# Mutations in a minibinder against adenosylcobinamide kinase

The target is adenosylcobinamide kinase from Bacillota.

Target sequence: MILIVGGTFQGKKAFAEKLLNEKREDFTDGTSCAFSDIYHAKVLFHFHEYIRRMLEQEMSVQDLAEQLWMRNPDLVLISNELGYGVVPMDVFDRNYRETTGRVCTEIASEADAVYRVVCGIGTKIK

Starting binder sequence: GISEEERALFYAYAEDYRLALQDFLQNGAPEENIAFLKEMNAEIEAAKKSPELMKKLLDEFKAND

In silico complex, binder last:
Amino acid sequence: MILIVGGTFQGKKAFAEKLLNEKREDFTDGTSCAFSDIYHAKVLFHFHEYIRRMLEQEMSVQDLAEQLWMRNPDLVLISNELGYGVVPMDVFDRNYRETTGRVCTEIASEADAVYRVVCGIGTKIK
Amino acid sequence: GISEEERALFYAYAEDYRLALQDFLQNGAPEENIAFLKEMNAEIEAAKKSPELMKKLLDEFKAND
């Protein structure tokens, strides 16, 4: 698995296209895909929104990283980095930030590569 | 046109690109990365003069992410 992270509008999808020689039209959108789509996707962007949707549906994310490497080990994930700025007052939003961070850390520990994208420039950080 | 919210986003991302270029020039970076940031900063400066170009460039930022 490959994980691509960065802030909002830093160009993560465009970086993934160049890195993988794949077209963005073939990427799976984590904001709108069926939950099962992640197990067949080559590239899924908005992974943080995919996790938010799981939490909104009261789905467990406890085994998500393990399920991903077992069922789709070649998956490329694109996610916003959460956890900068003021800590949210809302319990759900705090849990969302913490959960997304924990899941992404778990994926990064087993990933073949991790990239951070800043202003269109990707840097391999693992 | 461009909304006030979209204009604010444009200037926030314009600042990110300005600071990234400044950092690469001060601390060193690969020539192709510096050239890319110079080109992007020039495009951003030109877009500040036209709401239509500002909107177009902001839409490209969204689409590339």

Every structure and binding outcome described here comes from computational prediction rather than measurement.

## The second helix and the C-terminus

Does the binder mutation Phe36Tyr leave affinity intact? Yes, predicted affinity is about the same as for the starting design, which remains the baseline. Phe36, in the binder's second helix, rests against target Gly120 and Ile121. Tyrosine keeps the aromatic ring and the Ile121 contact, but it no longer touches Gly120, and its added hydroxyl makes no hydrogen bond to the target in this mutant.

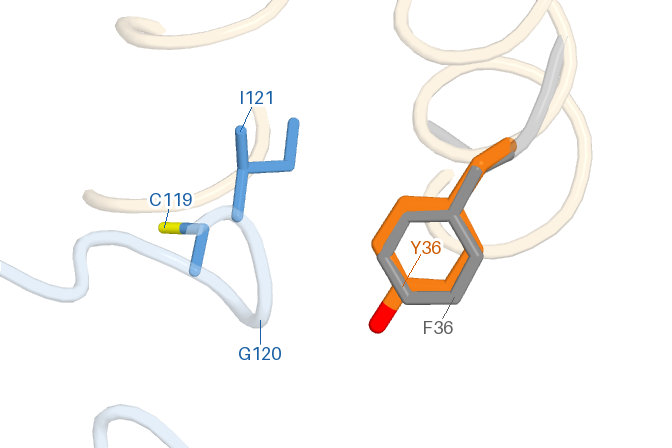
Phe36Tyr is shown with the old side chain in gray, the new one in orange, and target Cys119, Gly120 and Ile121 in blue. The close-ups each come from a single predicted structure, whose polar contacts are dashed; the text counts only contacts that most of the models share.

Does binding rise after Asp65Arg? No, it is predicted to fall. Asp65, the binder's last residue, hydrogen-bonds to the backbone of target Phe9, Gln10, Gly11 and Lys12, lies against Phe9, and forms a salt bridge with Lys12. A run of backbone amides beside a lysine is a natural home for a carboxylate. The mutant cannot be placed reliably on the target, plausibly because arginine is much longer and carries the opposite charge.

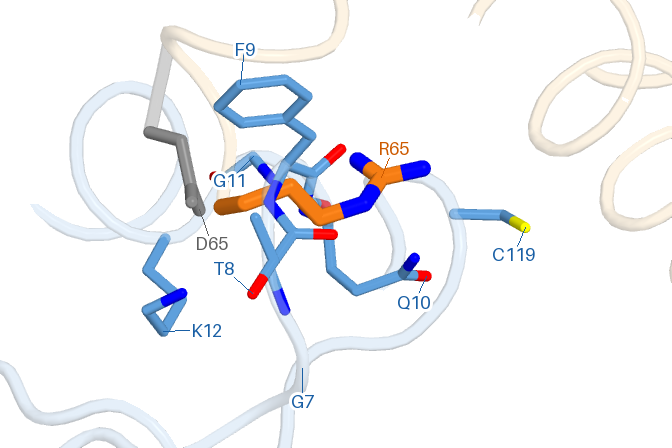
Asp65Arg is overlaid on the baseline pose beside target Gly7 through Lys12.

Does Asn33Val make the binder–target association less stable? Yes, the modelled association becomes far less stable. Asn33, in the binder's second helix, sits against target Ile121. Valine might seem a good partner for isoleucine, yet no dependable binding arrangement emerges. Its branching close to the backbone may suit this stretch of helix poorly, but the contacts alone do not explain the loss.

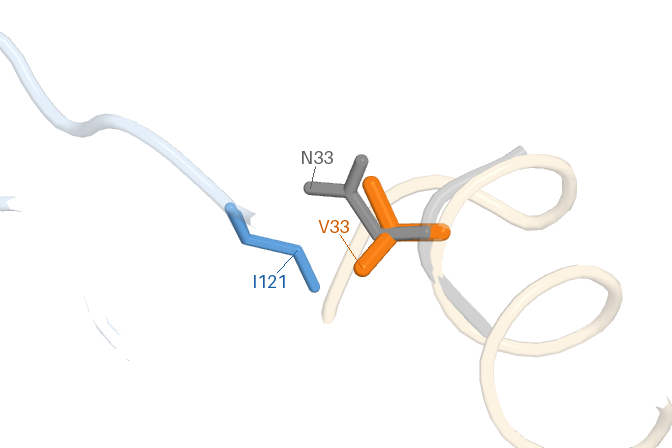
Asn33Val is overlaid on the baseline pose next to target Ile121.

## Contacts along the three helices

Is the Ala20Leu mutant better, worse, or the same as the baseline for binding the target? It is predicted to be better, and it becomes the new baseline. Ala20, in the binder's first helix, touches only target Cys119, whereas leucine reaches Val118 as well. The larger nonpolar side chain probably covers more of this hydrophobic patch. Elsewhere, binder Phe36 loses its contact with target Gly120, a change that the gain apparently outweighs.

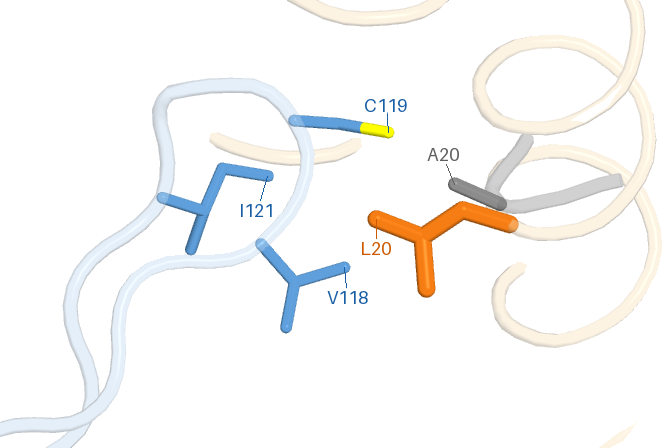
Ala20Leu is shown with target Val118, Cys119 and Ile121.

Does Asn64Ile undermine what the baseline already does well against the target? Yes, it severely undermines predicted binding. Asn64 ends the binder's third helix, where its backbone hydrogen-bonds with that of target Lys12, Lys13 and Ala14. It also leans on Ala14 and hydrogen-bonds to target Arg24. The mutant's position on the target is uncertain. Isoleucine has no polar side-chain group to offer arginine, and its branched bulk may also disturb the close approach of the two backbones.

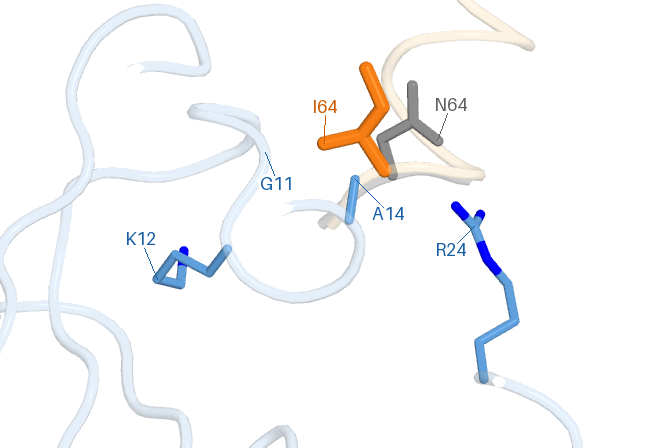
Asn64Ile is overlaid on the baseline pose near target Gly11, Lys12, Ala14 and Arg24.

Does Tyr13Gly help, hurt, or make no difference? It hurts computed binding badly. In the current baseline, Tyr13 of the binder's first helix lies against target Thr8 and Phe9 and hydrogen-bonds to the Thr8 backbone. With glycine, no trustworthy complex is found. Removing the side chain takes away that packing surface, and glycine's flexibility tends to weaken helices, so either effect could contribute.

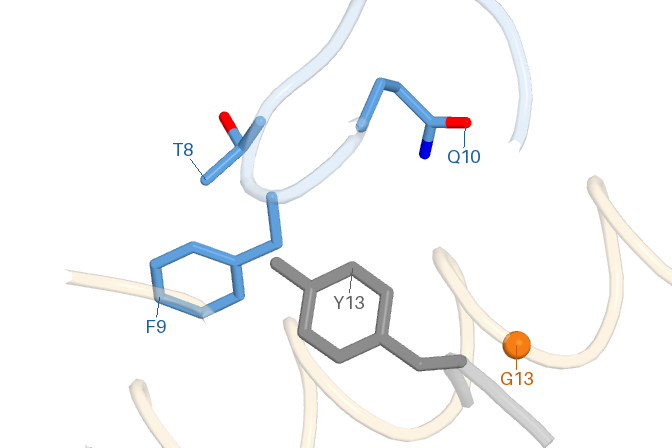
Tyr13Gly is shown with target Thr8, Phe9 and Gln10.

Does Phe36Val leave the binder's affinity intact? No, predicted affinity drops sharply. The ring of binder Phe36 meets target Ile121 in the baseline, while the valine mutant has no well-defined placement. Since tyrosine is tolerated here, being hydrophobic does not seem to be enough. The position probably needs the reach and broad face of an aromatic ring.

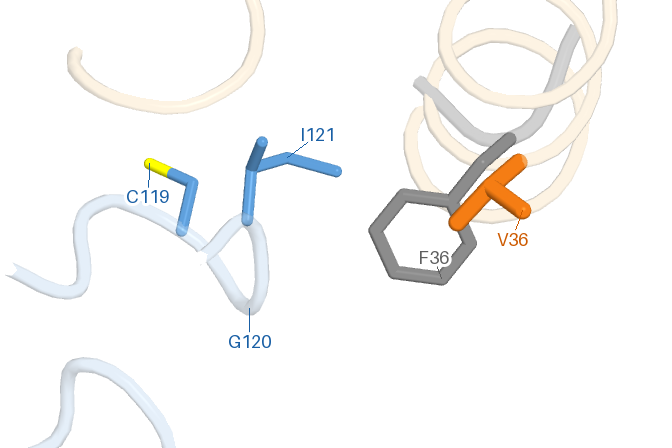
Phe36Val is shown with target Cys119, Gly120 and Ile121.

With Leu20 now in the binder, does binding rise after Asn33Val? No, it is again predicted to fall steeply. Binder Asn33 still touches target Ile121 in the baseline, and valine again leaves the complex unresolved. The extra packing from Leu20 evidently cannot make up for whatever this mutation disrupts.

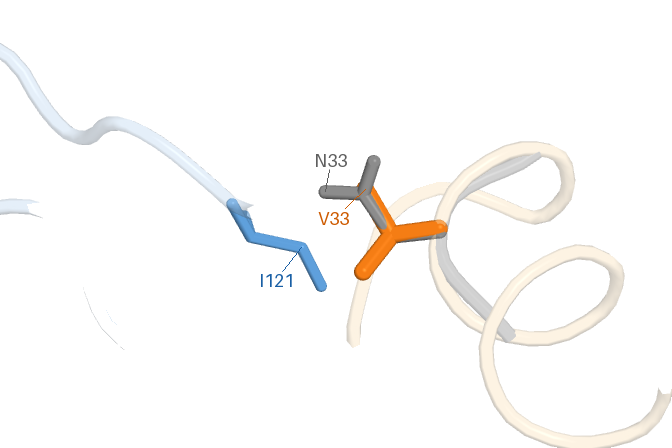
Asn33Val is superimposed on the baseline pose, with target Ile121 drawn.

## The terminal residue and the Cys119 contact

Does Asp65Gln make the association less stable? Yes, it is expected to be far less stable. Glutamine can form hydrogen bonds, but it is neutral and one carbon longer than aspartate. It cannot keep the salt bridge to target Lys12, and it may fit poorly against the backbone from Phe9 to Lys12. That remains an inference, because the mutant's own contacts cannot be assigned with confidence.

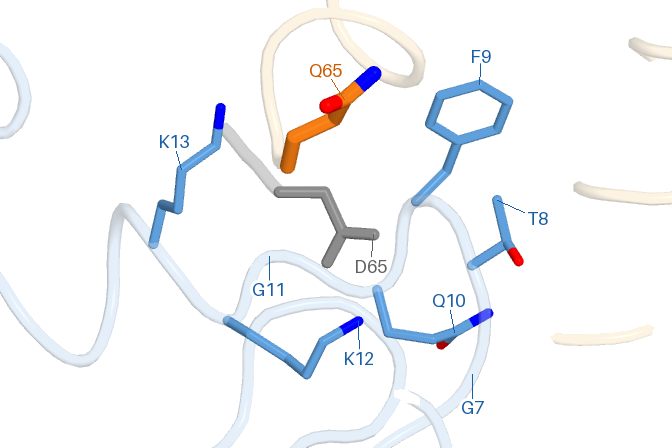
Asp65Gln is shown with target Gly7 through Lys13.

Is the Asp65Trp mutant better, worse, or the same as the baseline? Its predicted binding is far worse, and it settles into no reliable position. Tryptophan could in principle stack against target Phe9, but it replaces a compact, charged group with a large neutral ring system. Any such packing seems a poor substitute for aspartate's hydrogen bonds to the target backbone and its pairing with Lys12.

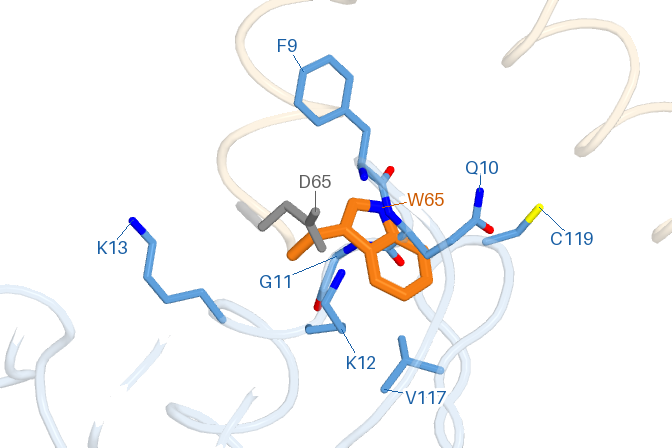
Asp65Trp is overlaid on the baseline pose among target Phe9 through Lys13, Val117 and Cys119.

Does Tyr17Met undermine what the baseline does well? Yes, modelled binding suffers greatly. Tyr17, in the binder's first helix, presses against target Cys119, which Leu20 also touches. Methionine gives no convincing bound structure. A flexible chain may be unable to replace the flat, rigid surface of the ring, although this mutant alone cannot separate a role at the interface from a role in the binder's fold.

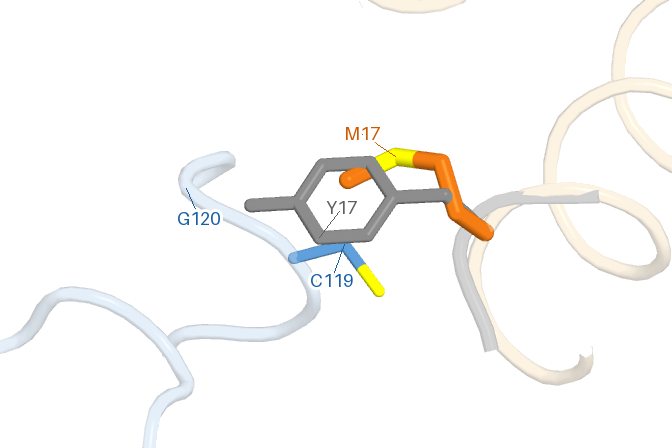
Tyr17Met is shown with target Cys119 and Gly120.

How does Asp65Asn rate: helpful, harmful, or neutral? It is harmful to predicted binding. Asparagine is nearly the shape of aspartate, and it still lies against target Phe9 and hydrogen-bonds to that residue's backbone. However, the bonds to the backbone of Gln10, Gly11 and Lys12 disappear, and the salt bridge with Lys12 becomes an ordinary hydrogen bond. A new backbone-to-backbone bond with target Lys13 does not appear to compensate. With size almost unchanged, the comparison suggests that the negative charge itself matters.

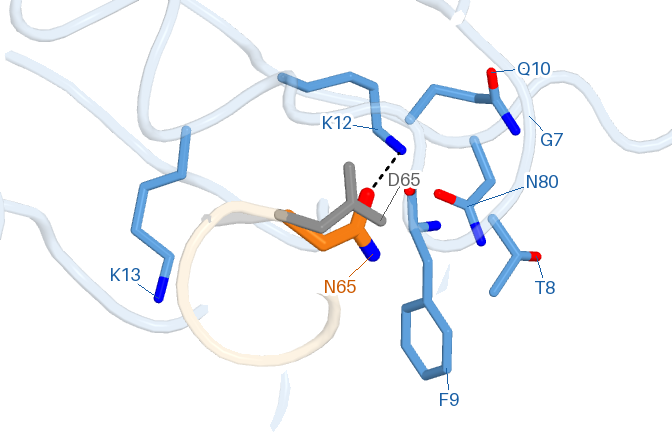
Asp65Asn is shown with target Gly7 through Gln10, Lys12, Lys13 and Asn80.

Does Asp65Val leave affinity intact? No, computed affinity drops a long way, and the binder's placement becomes uncertain. Valine is compact, but its side chain can neither hydrogen-bond to the target backbone nor pair with Lys12 as aspartate does. Its larger loss compared with asparagine fits a site that wants polarity as well as a short side chain.

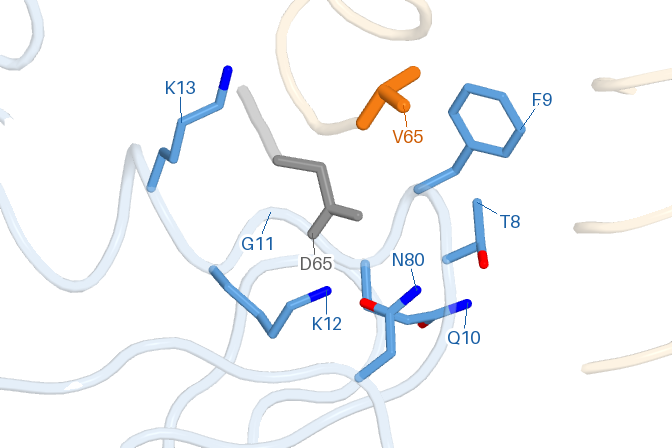
Asp65Val is shown with target Thr8 through Lys13 and Asn80.

## Around target Phe9, Gln10 and Ile121

Does binding rise after Tyr13Val? Yes, it is predicted to rise greatly, and the baseline now carries Tyr13Val/Ala20Leu. Binder Val13 keeps the contact with target Phe9 but gives up tyrosine's packing against Thr8 and its hydrogen bond to that backbone. These losses do not explain the gain. One possibility is that a compact nonpolar group fits beside Phe9 more comfortably than a bulky ring, while still supplying the surface that glycine lacks.

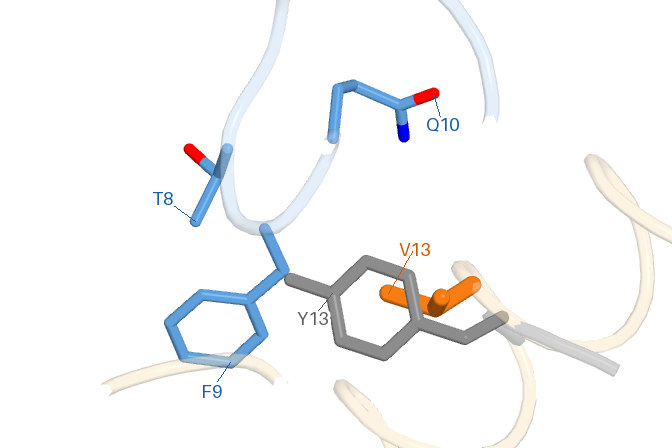
Tyr13Val is shown with target Thr8, Phe9 and Gln10.

Does Asp16Tyr make the association less stable? Yes, predicted stability is much lower. Asp16, about one turn along the binder's first helix from Val13, hydrogen-bonds to target Gln10. The tyrosine mutant yields no clear binding mode. Its hydroxyl would sit much farther from the helix than aspartate's carboxylate, so the mutation probably breaks that bond and may crowd the interface too.

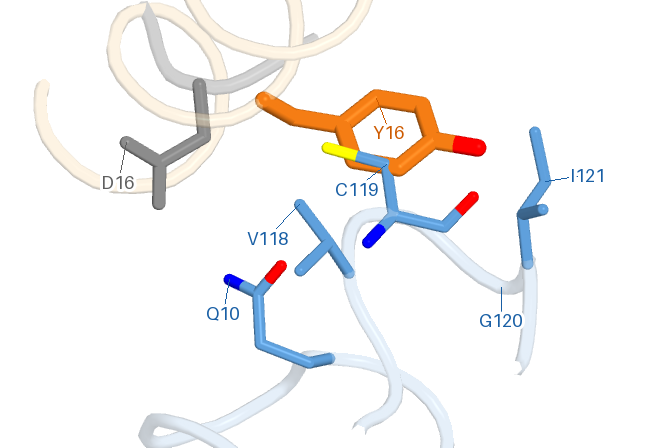
Asp16Tyr is overlaid on the baseline pose near target Gln10 and Val118 through Ile121.

In the binder carrying Val13, is Asp65Trp better, worse, or the same as the baseline? It is once more predicted to bind far worse. Binder Asp65 still holds the target backbone from Phe9 to Lys12 and pairs with the lysine's charge, and tryptophan again leaves no credible docked arrangement. The improvement in the first helix does not seem to make this anchor dispensable.

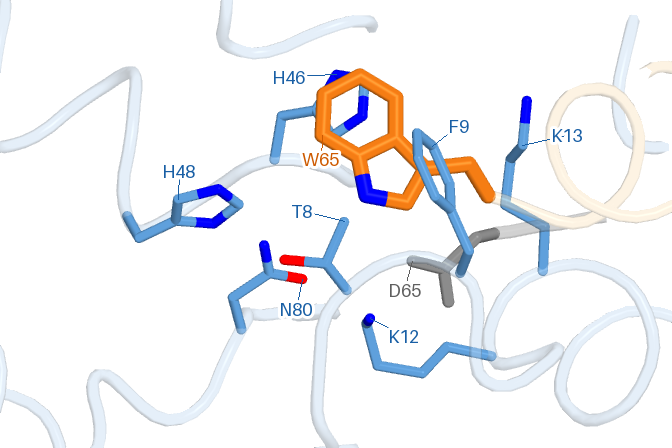
Asp65Trp is shown with target Thr8, Phe9, Lys12, Lys13, His46, His48 and Asn80.

Does Phe36Tyr undermine what the Tyr13Val/Ala20Leu baseline does well? No, it builds on it, improving predicted binding, and the mutant becomes the baseline. Binder Tyr36 keeps the ring's contact with target Ile121 and adds a hydrogen bond to the backbone of Cys119. That bond is absent when the same mutation is made in the starting design, which may explain why it is neutral there. The changes in the first helix may shift the fit enough to bring the hydroxyl within reach, though neither can be credited alone.

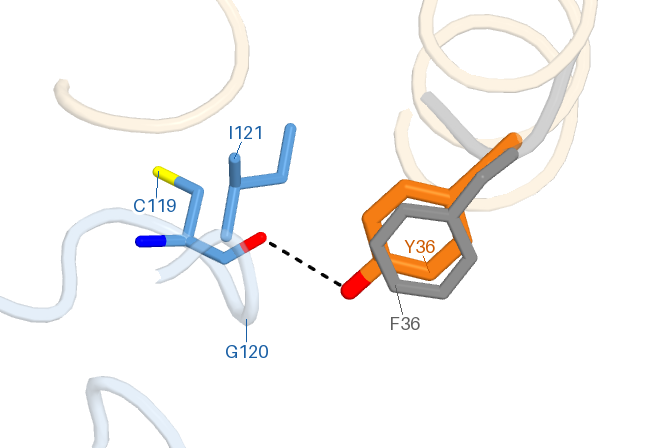
Phe36Tyr is shown beside target Cys119, Gly120 and Ile121.

Does Val13Ser help, hurt, or make no difference? It hurts predicted binding, so valine stays. Binder Val13 sits against target Phe9, whereas serine only grazes Thr8 and Phe9. A smaller, polar side chain presumably offers too little nonpolar surface to the phenylalanine ring, in keeping with the poor result for glycine.

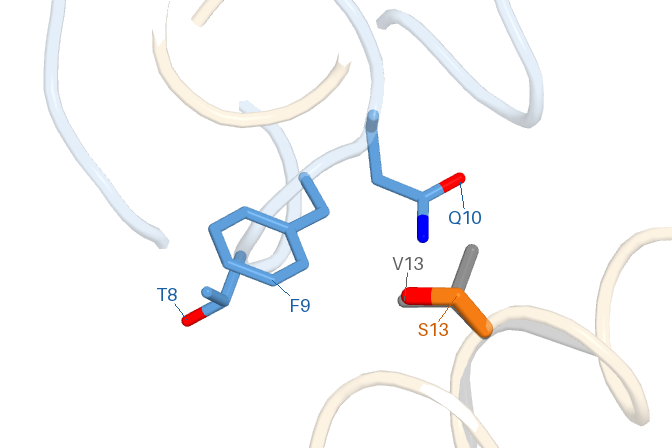
Val13Ser is shown with target Thr8, Phe9 and Gln10.

## The whole interface

The best design overall carries Tyr13Val/Ala20Leu/Phe36Tyr and is predicted to bind far better than the starting design, with a confidently modelled interface.

Final binder sequence: GISEEERALFYAVAEDYRLLLQDFLQNGAPEENIAYLKEMNAEIEAAKKSPELMKKLLDEFKAND

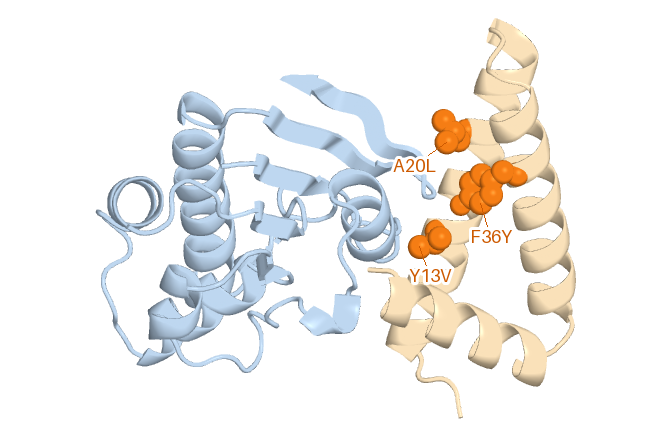
The final complex shows the target in pale blue and the binder in pale orange, with the side chains changed by Tyr13Val/Ala20Leu/Phe36Tyr as orange spheres.

The predictions favor a short, negatively charged side chain at binder position 65, where aspartate meets the target backbone from Phe9 to Lys12 and the charge of Lys12. Asparagine, glutamine, valine, tryptophan and arginine all do worse. Next to it, binder Asn64 is strongly preferred to isoleucine against target Lys12 through Ala14 and Arg24.

Around target Phe9, they favor a compact nonpolar residue at binder position 13: valine does better than bulky tyrosine, and serine and glycine are best avoided. Binder Leu9, Leu58, Phe61 and Lys62 also touch Phe9 in the final model, though no mutant tests them. Binder Asp16 supplies a short polar partner for target Gln10 that tyrosine cannot replace.

Along target Val118 through Ile121, they favor substantial hydrophobic and aromatic side chains on the binder: leucine at 20, tyrosine at 17, and a ring at 36, ideally tyrosine when its hydroxyl can reach the Cys119 backbone. Hydrophobicity alone is a poor guide on this patch, where the predictions argue for keeping Asn33 and avoiding methionine at 17 and valine at 33 or 36.